The target was a DUF5615 domain-containing protein from Ignavibacteriota, possibly just one domain of it, and the binder was a 74-residue minibinder.

Target sequence: MKLLLDQNLSYKLCDKLKNIFPEVIHVKKLGLEKDNDDDLWEFAKNNSFIIVTKDSDFNEKAVIKGFPPKTIWIKKGNCSTNEIEKILKNKFLEIKNFSEDTQNSILILI

Starting binder: SGNVLLLSAPEDISEEELERLSEEYGVPIAIVESAEDLRKAVEAVRKEAKEKGASIIVPGPMNLEELEEYLKKQ

Co-folded model of the target and the binder:
Amino acid sequence: MKLLLDQNLSYKLCDKLKNIFPEVIHVKKLGLEKDNDDDLWEFAKNNSFIIVTKDSDFNEKAVIKGFPPKTIWIKKGNCSTNEIEKILKNKFLEIKNFSEDTQNSILILI
Amino acid sequence: SGNVLLLSAPEDISEEELERLSEEYGVPIAIVESAEDLRKAVEAVRKEAKEKGASIIVPGPMNLEELEEYLKKQ
């Protein structure tokens, strides 16, 4: 499974997660940090990434366009990068199952 | 640890059928056709999901037959 971290998440998560998640990249590494959500959506779709974000903007795209790409929406309020790391690691098996499923579009972590 | 299910469904499934399936499988089901519908549905179940330590999962659109098969797997 391949995770693409949106600009509202710290790029430092990539190193924190790489011992558990096989591939984690941040939009900053791709030069997409300044692009609109459409460019990120299409990149994720074309390269089989799951978008991970804290904001709701991808929810509208997911409802209208469907998947791929799948979306993980972290709806936990104010969270430090360390708290987000813990959430994602604690939910690893659930995220893995979600990534492999053929029917699910959005996973919301609260 | 169980997931709470929110469903994106086409309008070709009646509310009566959704209510029947929701009761039969013991799963809340909401029709989501917009980001606003999704936001409302998430808020409706957020407190219960948080208390149970559950995530919320949203399938893609499906017809009635696909929905019944999906619910049997849950």
């Amino acid at each position: 499974m391949k995770l693409l971290l949106d600009q509202n998440l710290s790029y430092k998560l990539c190193d924190k997660l790489k011992n558990i998640f096989p591939e984690v990249i941040h939009v900053k590494k791709l030069g997409l940090e300044k692009d609109n959500d459409d460019d990120l959506w299409e990149f994720a779709k074309n390269n089989s990434f799951i978008i991970v974000t804290k904001d709701s903007d991808f929810n509208e795209k997911a409802v209208i366009k469907g998947f791929p790409p799948k979306t993980i929406w972290i709806k936990k309020g104010n969270c430090s990068t360390n708290e987000i790391e813990k959430i994602l690691k604690n939910k690893f098996l659930e995220i893995k199952n979600f990534s492999e499923d053929t029917q699910n579009s959005i996973l919301i972590l609260i | 640890s169980g997931n709470v299910l929110l469903l994106s469904a086409p309008e070709d499934i009646s509310e009566e059928e959704l209510e029947r399936l929701s009761e039969e499988y013991g799963v809340p089901i909401a029709i989501v056709e917009s980001a606003e519908d999704l936001r409302k549905a998430v808020e409706a179940v957020r407190k219960e999901a948080k208390e149970k330590g559950a995530s919320i999962i949203v399938p893609g659109p499906m017809n009635l037959e696909e929905l019944e098969e999906y619910l049997k797997k849950q």

The site centred on the target's strand from Ser105 to Leu109, which paired with the binder's third strand. Nearby lay a polar loop carrying Asp101, Gln103 and Asn104, and a helix carrying Glu60, Val63 and Ile64. Every structure and outcome here was computed, and nothing was measured. Each variant was made from the best design so far, the incumbent.

## Variant 1: P59V and Y70F

With P59V and Y70F, binding was predicted to be poorer. In the binder's third strand, Val59 settled against the target's Gln103 and Asn104, which proline had only grazed. In its third helix, Phe70 touched both residues and Asp101, but lost tyrosine's hydrogen bond to Asn104. Extra nonpolar contact may have been a poor trade beside this polar loop.

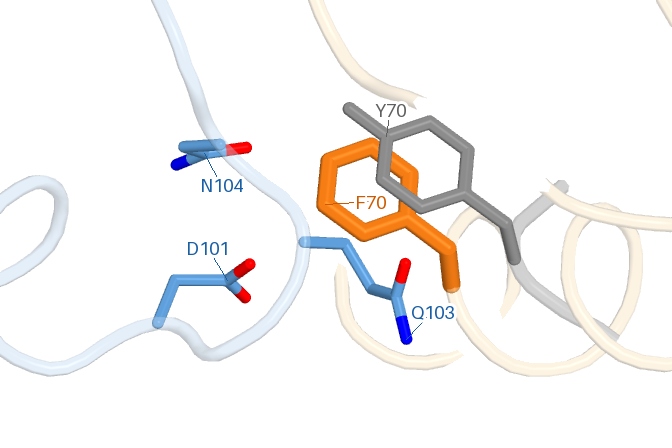
Y70F beside the target's Asp101, Gln103 and Asn104, with the old side chain gray, the new one orange and target residues blue. Dashes in these pictures mark polar contacts in a single prediction; the text goes by what most predictions agree on, which may be fewer bonds.

## Variant 2: V32Q and Y70F

For V32Q with Y70F, the computed call was weaker binding than the incumbent's. The binder's loop residue Val32 had rested on the target's Val63, which the polar glutamine scarcely reached. Phe70 again lacked the bond to the target's Asn104, touching only Gln103. The missing hydroxyl was a shared suspect in these two variants, though never tested alone.

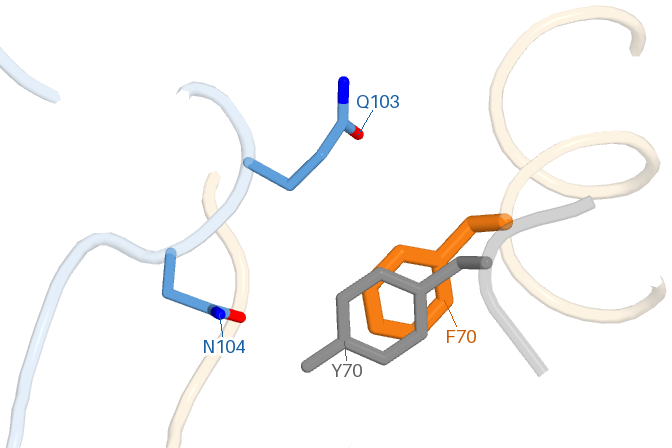
Y70F with the target's Gln103 and Asn104.

## Variant 3: L38F and R46E

L38F and R46E together boosted predicted affinity. Both sat in the binder's second helix. Leu38 had touched only the target's Asn59, whereas the larger phenylalanine also reached hydrophobic Val63, Trp73 and Ile106. Arg46 had placed a positive charge beside the target's Lys75; glutamate formed a salt bridge there, while the binder's Glu43 lost its own. Fuller packing and relief of repulsion could each have helped. This became the incumbent.

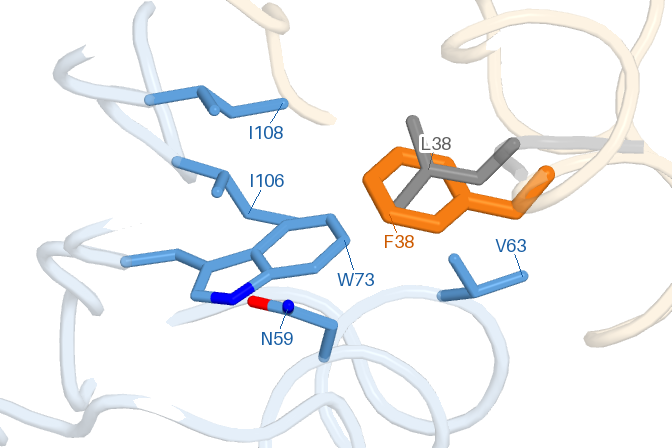
L38F among the target's Asn59, Val63, Trp73, Ile106 and Ile108.

## Variant 4: A35P and E36K

Once A35P and E36K were made, binding was expected to be better. Early in the binder's second helix, where proline is often tolerated, Pro35 traded alanine's contact with the target's Glu60 for hydrophobic packing on Val63 and Ile64. Lys36 only brushed Glu60, but replacing an acid near another acid may also have helped. Both mutations were carried forward.

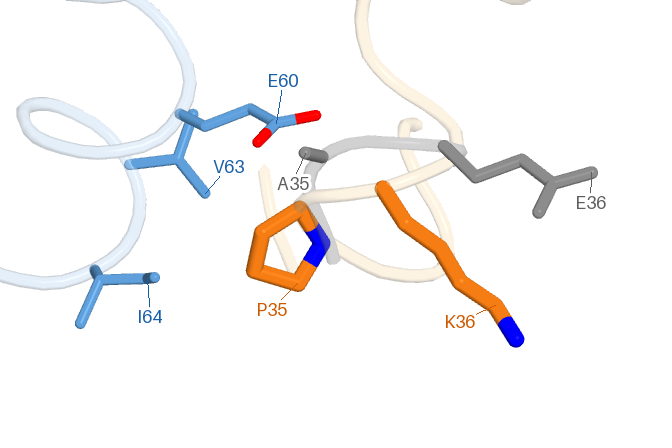
A35P and E36K near the target's Glu60, Val63 and Ile64.

## Variant 5: K36E and S55T

The prediction for K36E with S55T was weakened binding. The binder's restored Glu36 remained at the fringe of the target's Glu60. In the third strand, Ser55 had hydrogen-bonded to the target's Glu94; threonine, despite keeping a hydroxyl, lost that bond and leaned on Leu107. Either the lost bond or the returning negative charge could have been responsible.

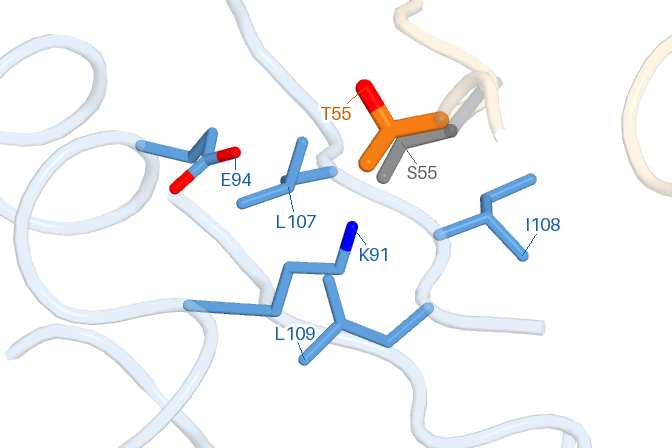
S55T near the target's Lys91, Glu94 and Leu107.

## Variant 6: V42R and V58M

V42R and V58M left modelled affinity about the same. In the binder's second helix, Arg42 kept valine's packing on the target's Trp73, Lys75 and Ile108, but brought like charges together at Lys75. In the paired strand, Met58 preserved the backbone bonds and reached the target's Val63, which the binder's Phe38 gave up. Gains and losses may have cancelled, and the incumbent stayed.

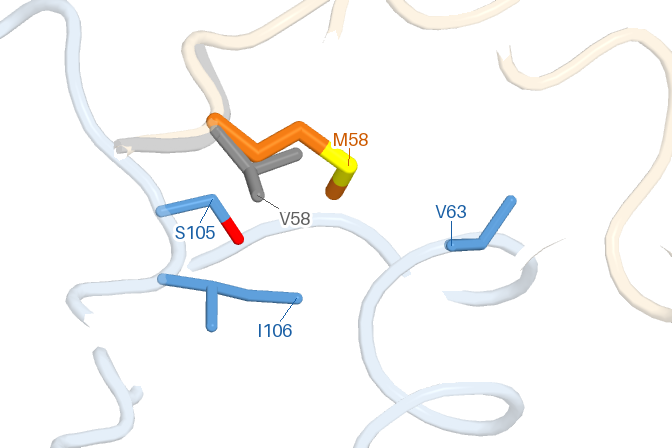
V58M with the target's Val63, Ser105 and Ile106.

## Variant 7: N3A and V58T

With N3A and V58T, binding was likely to be far poorer. Asn3, in the binder's first strand, had hardly touched the target's Glu94, and alanine made no lasting contact. Thr58 retained valine's backbone bonds to the target's Ser105 and Ile106, and its packing on Ile106. The contacts did not explain the drop, although burying a hydroxyl against isoleucine could be costly.

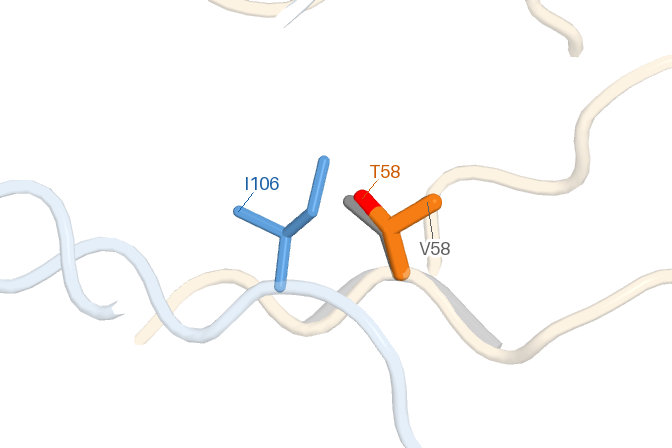
V58T against the target's Ile106.

## Variant 8: I56F and V58A

For I56F with V58A, the computed call was much weaker binding. The binder's Ile56 and Val58 had made backbone bonds to the target's strand while packing on Ile108 and Ile106, respectively. The variant could not be placed confidently, so its contacts were unknown. Plausibly, the ring was too bulky, the alanine too small, or both.

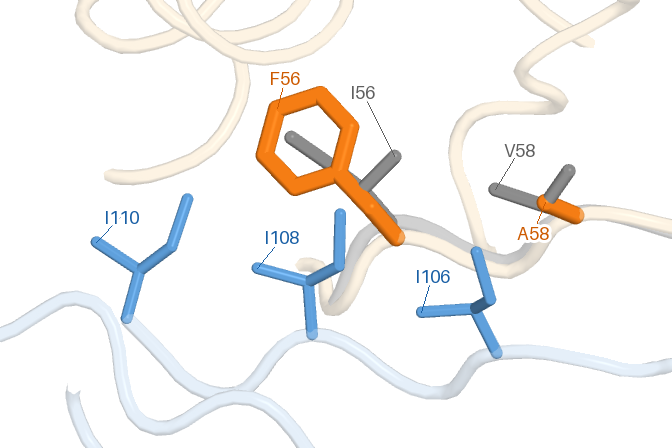
I56F and V58A with the target's Ile106, Ile108 and Ile110.

## Variant 9: N3R and S55W

The N3R and S55W mutations severely compromised predicted affinity. The binder's Arg3 found no steady partner. Trp55 lay against the target's Glu94 and Leu107, but serine's hydrogen bond to Glu94 was gone. As with threonine, packing had replaced a polar interaction, suggesting that this position gained little from bulk.

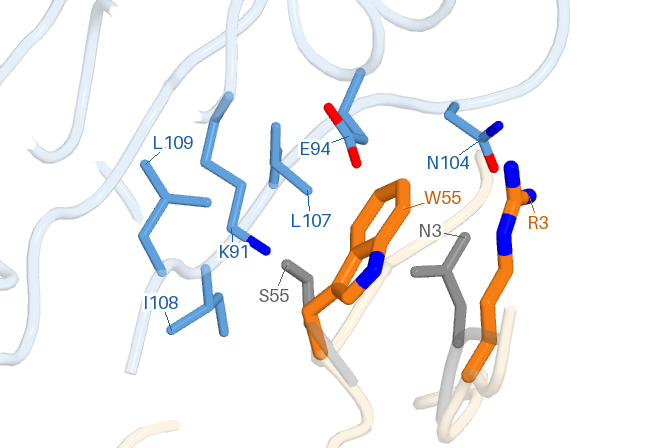
S55W and N3R near the target's Lys91, Glu94 and Leu107.

## Variant 10: A49G and K50L

When A49G and K50L were made, binding was expected to be much poorer. The binder's Ala49 and Lys50, late in the second helix, had both packed on the target's Ile110. Glycine lost that contact and leucine barely kept it. New backbone bonds from the following loop to the target's Lys91 and Ile110 apparently did not compensate. Glycine may also have loosened the helix.

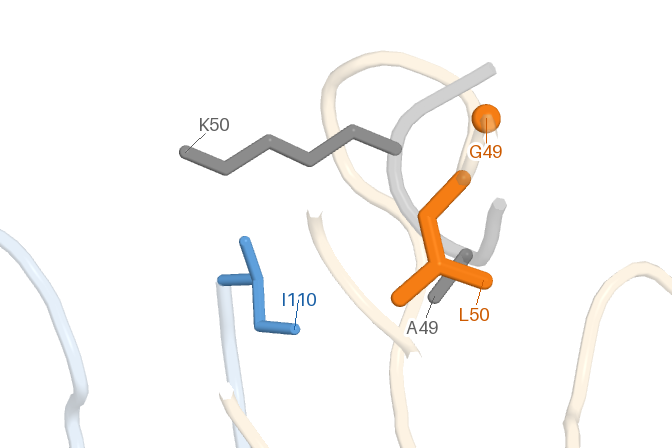
K50L and A49G beside the target's Ile110.

## Variant 11: P59K

For P59K, the computed call was improved binding. The binder's Pro59 had only skimmed the target's polar loop. Lysine, long and positively charged, formed a salt bridge with Asp101, packed on Gln103 and hydrogen-bonded to Asn104. The binder's Tyr70 lost its contacts with the latter two, while its Arg39 gained a salt bridge to the target's Glu60. This single mutation earned the credit, probably by complementing the loop's chemistry, and gave the new incumbent.

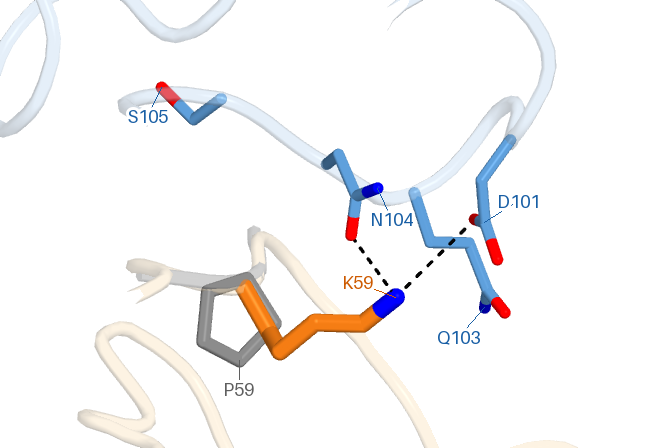
P59K with the target's Asp101, Gln103, Asn104 and Ser105.

## Variant 12: K59F and P61F

K59F and P61F cut predicted affinity sharply. The binder's Phe59 packed on the target's Gln103 and Asn104, but could supply neither lysine's salt bridge nor its hydrogen bond. In the adjoining binder loop, Phe61 lost proline's backbone bond to Gln103. Aromatic rings seemed poor substitutes for these polar links.

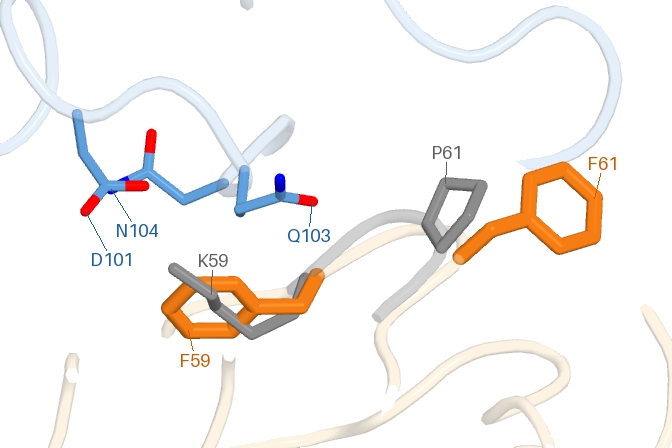
K59F and P61F beside the target's Asp101, Gln103 and Asn104.

## Variant 13: V32Y and E66R

With V32Y and E66R, binding was predicted to be comparable. The binder's Val32 no longer had a steady contact, and tyrosine regained the target's Val63. In the third helix, Arg66 kept glutamate's packing on the target's Gln103 but lost its hydrogen bond, while the binder's Phe38 lost some packing. These changes may have offset one another, and neither mutation was kept.

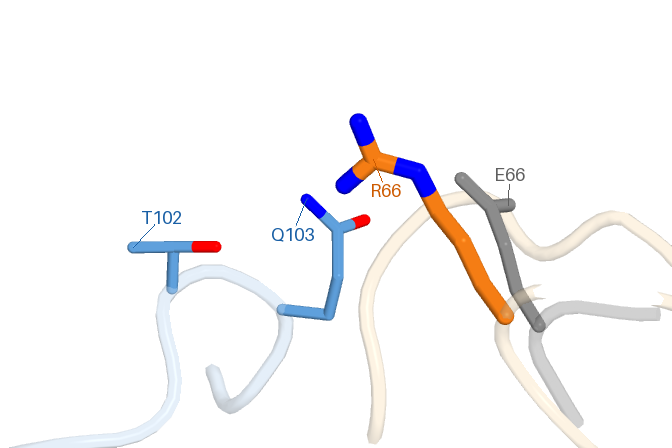
E66R near the target's Thr102 and Gln103.

## Variant 14: V58I and K59Y

The computed verdict on V58I with K59Y was greatly weakened binding. The binder's Ile58 preserved the strand pairing and the packing on the target's Ile106. Tyr59 touched the target's Gln103 and Asn104 without lysine's salt bridge or hydrogen bond, and the binder's Pro61 and Glu66 lost their bonds to Gln103. That unravelling looked the likelier cause, though isoleucine could not be cleared.

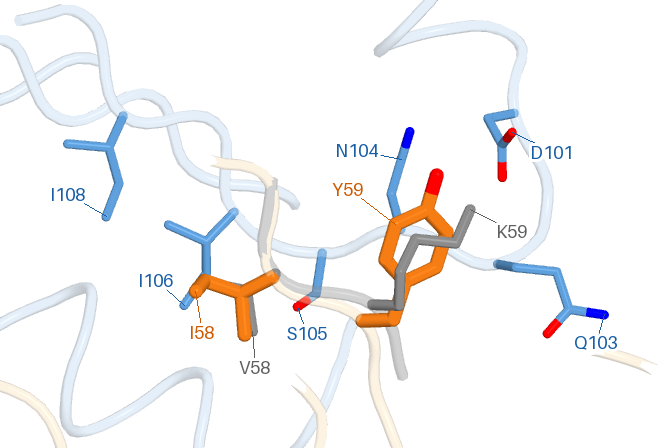
V58I and K59Y along the target's Asp101, Gln103, Asn104 and Ile106.

## Variant 15: I56N

The I56N mutation greatly reduced predicted affinity. The binder's Ile56 had both paired with and packed on the target's Ile108; with asparagine, no reliable bound arrangement emerged. Asparagine is polar and less suited to strands, so it probably undermined both roles. With the earlier phenylalanine variant, this suggested a need for an aliphatic side chain of the right size.

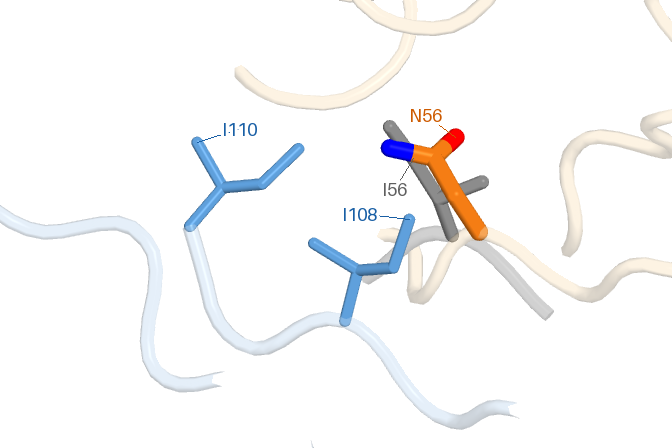
I56N with the target's Ile108 and Ile110.

## Variant 16: P35A and A54E

After P35A and A54E, binding was expected to be poorer. The binder's Ala35 kept the target's Ile64 but exchanged Val63 for Glu60. Glu54, in the loop before the third strand, only grazed the target's Ile110, as alanine had. The result fitted a preference for proline on the hydrophobic patch, though the added charge might have contributed.

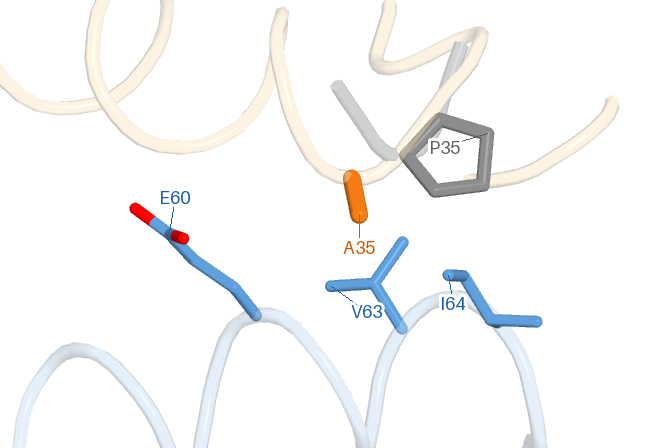
P35A beside the target's Glu60, Val63 and Ile64.

## Variant 17: N3P and S55D

For N3P with S55D, the computed call was essentially unchanged binding. The binder's Pro3 made no steady contact. Asp55 gave up serine's bond to the target's Glu94, but formed a salt bridge with Lys91 and packed on Lys91 and Leu109. Unlike threonine and tryptophan, it found a replacement polar partner, which may explain the tolerance. The incumbent stayed.

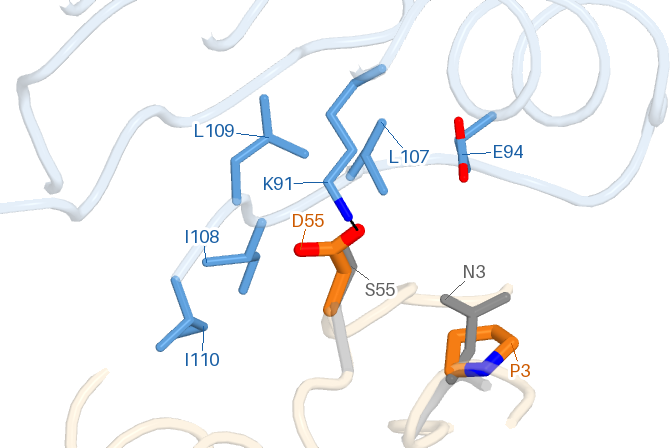
S55D and N3P near the target's Lys91, Glu94 and Leu109.

## Variant 18: K59F and Y70L

K59F and Y70L heavily compromised modelled affinity. The binder's Phe59 again lacked lysine's links to the target's Asp101 and Asn104, while Leu70 lost tyrosine's contact with Asp101. The binder's Pro61 and Glu66 also lost their bonds to the target's Gln103. Every aromatic replacement of Lys59 had now fared badly with a different companion mutation, pointing to the loss of lysine.

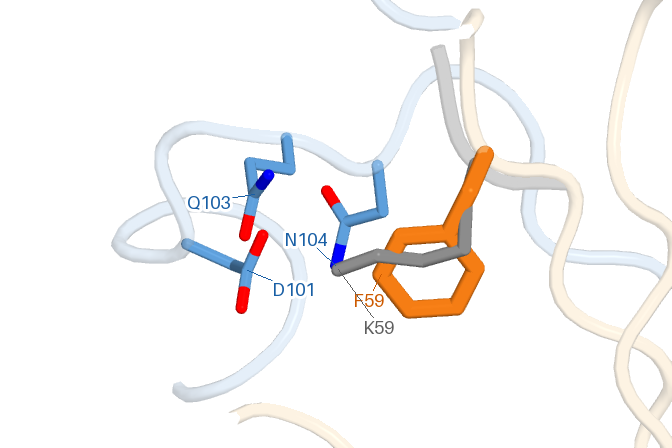
K59F with the target's Asp101, Gln103 and Asn104.

## The overall best design

The best design was variant 11, carrying A35P, E36K, L38F, R46E and P59K. It was predicted to bind far better than the starting design, with a confidently modelled interface.

Its sequence: SGNVLLLSAPEDISEEELERLSEEYGVPIAIVESPKDFRKAVEAVEKEAKEKGASIIVKGPMNLEELEEYLKKQ

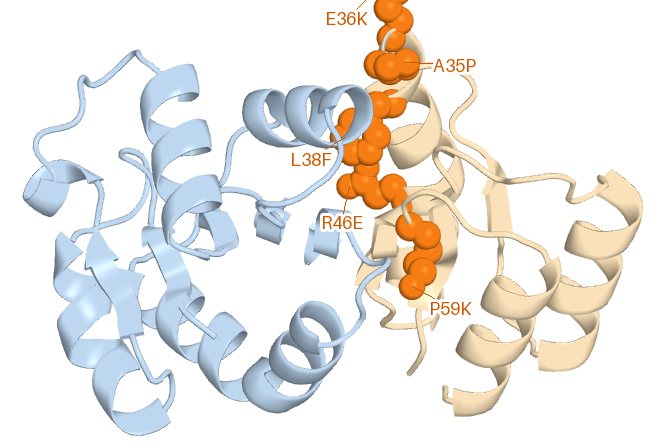
The final complex, with the target pale blue, the binder pale orange and side chains that differ from the start as orange spheres.

## What the target wanted

The predictions favored a paired strand with hydrophobic side chains: the binder's Ile56 on the target's Ile108, and Val58 on Ile106. Methionine appeared tolerable at 58. From the binder's second helix, they favored Pro35 on the target's Val63 and Ile64, Phe38 reaching Val63, Trp73 and Ile106, and retained packing from Val42 on Trp73 and Lys50 on Ile110.

Around that core, they favored matched polar partners: the binder's Lys59 for the target's Asp101 and Asn104, Glu46 for Lys75, and Arg39 for Glu60. Binder position 55 suited serine facing the target's Glu94, or aspartate facing Lys91.

The binder changes to avoid were polar residues at 56 or 58, aromatics at 56 or 59, packing without a polar bond at 55, and probably glycine at 49. Only P59K and I56N were tested alone, so the other preferences remained inferences from paired mutations and modelled contacts.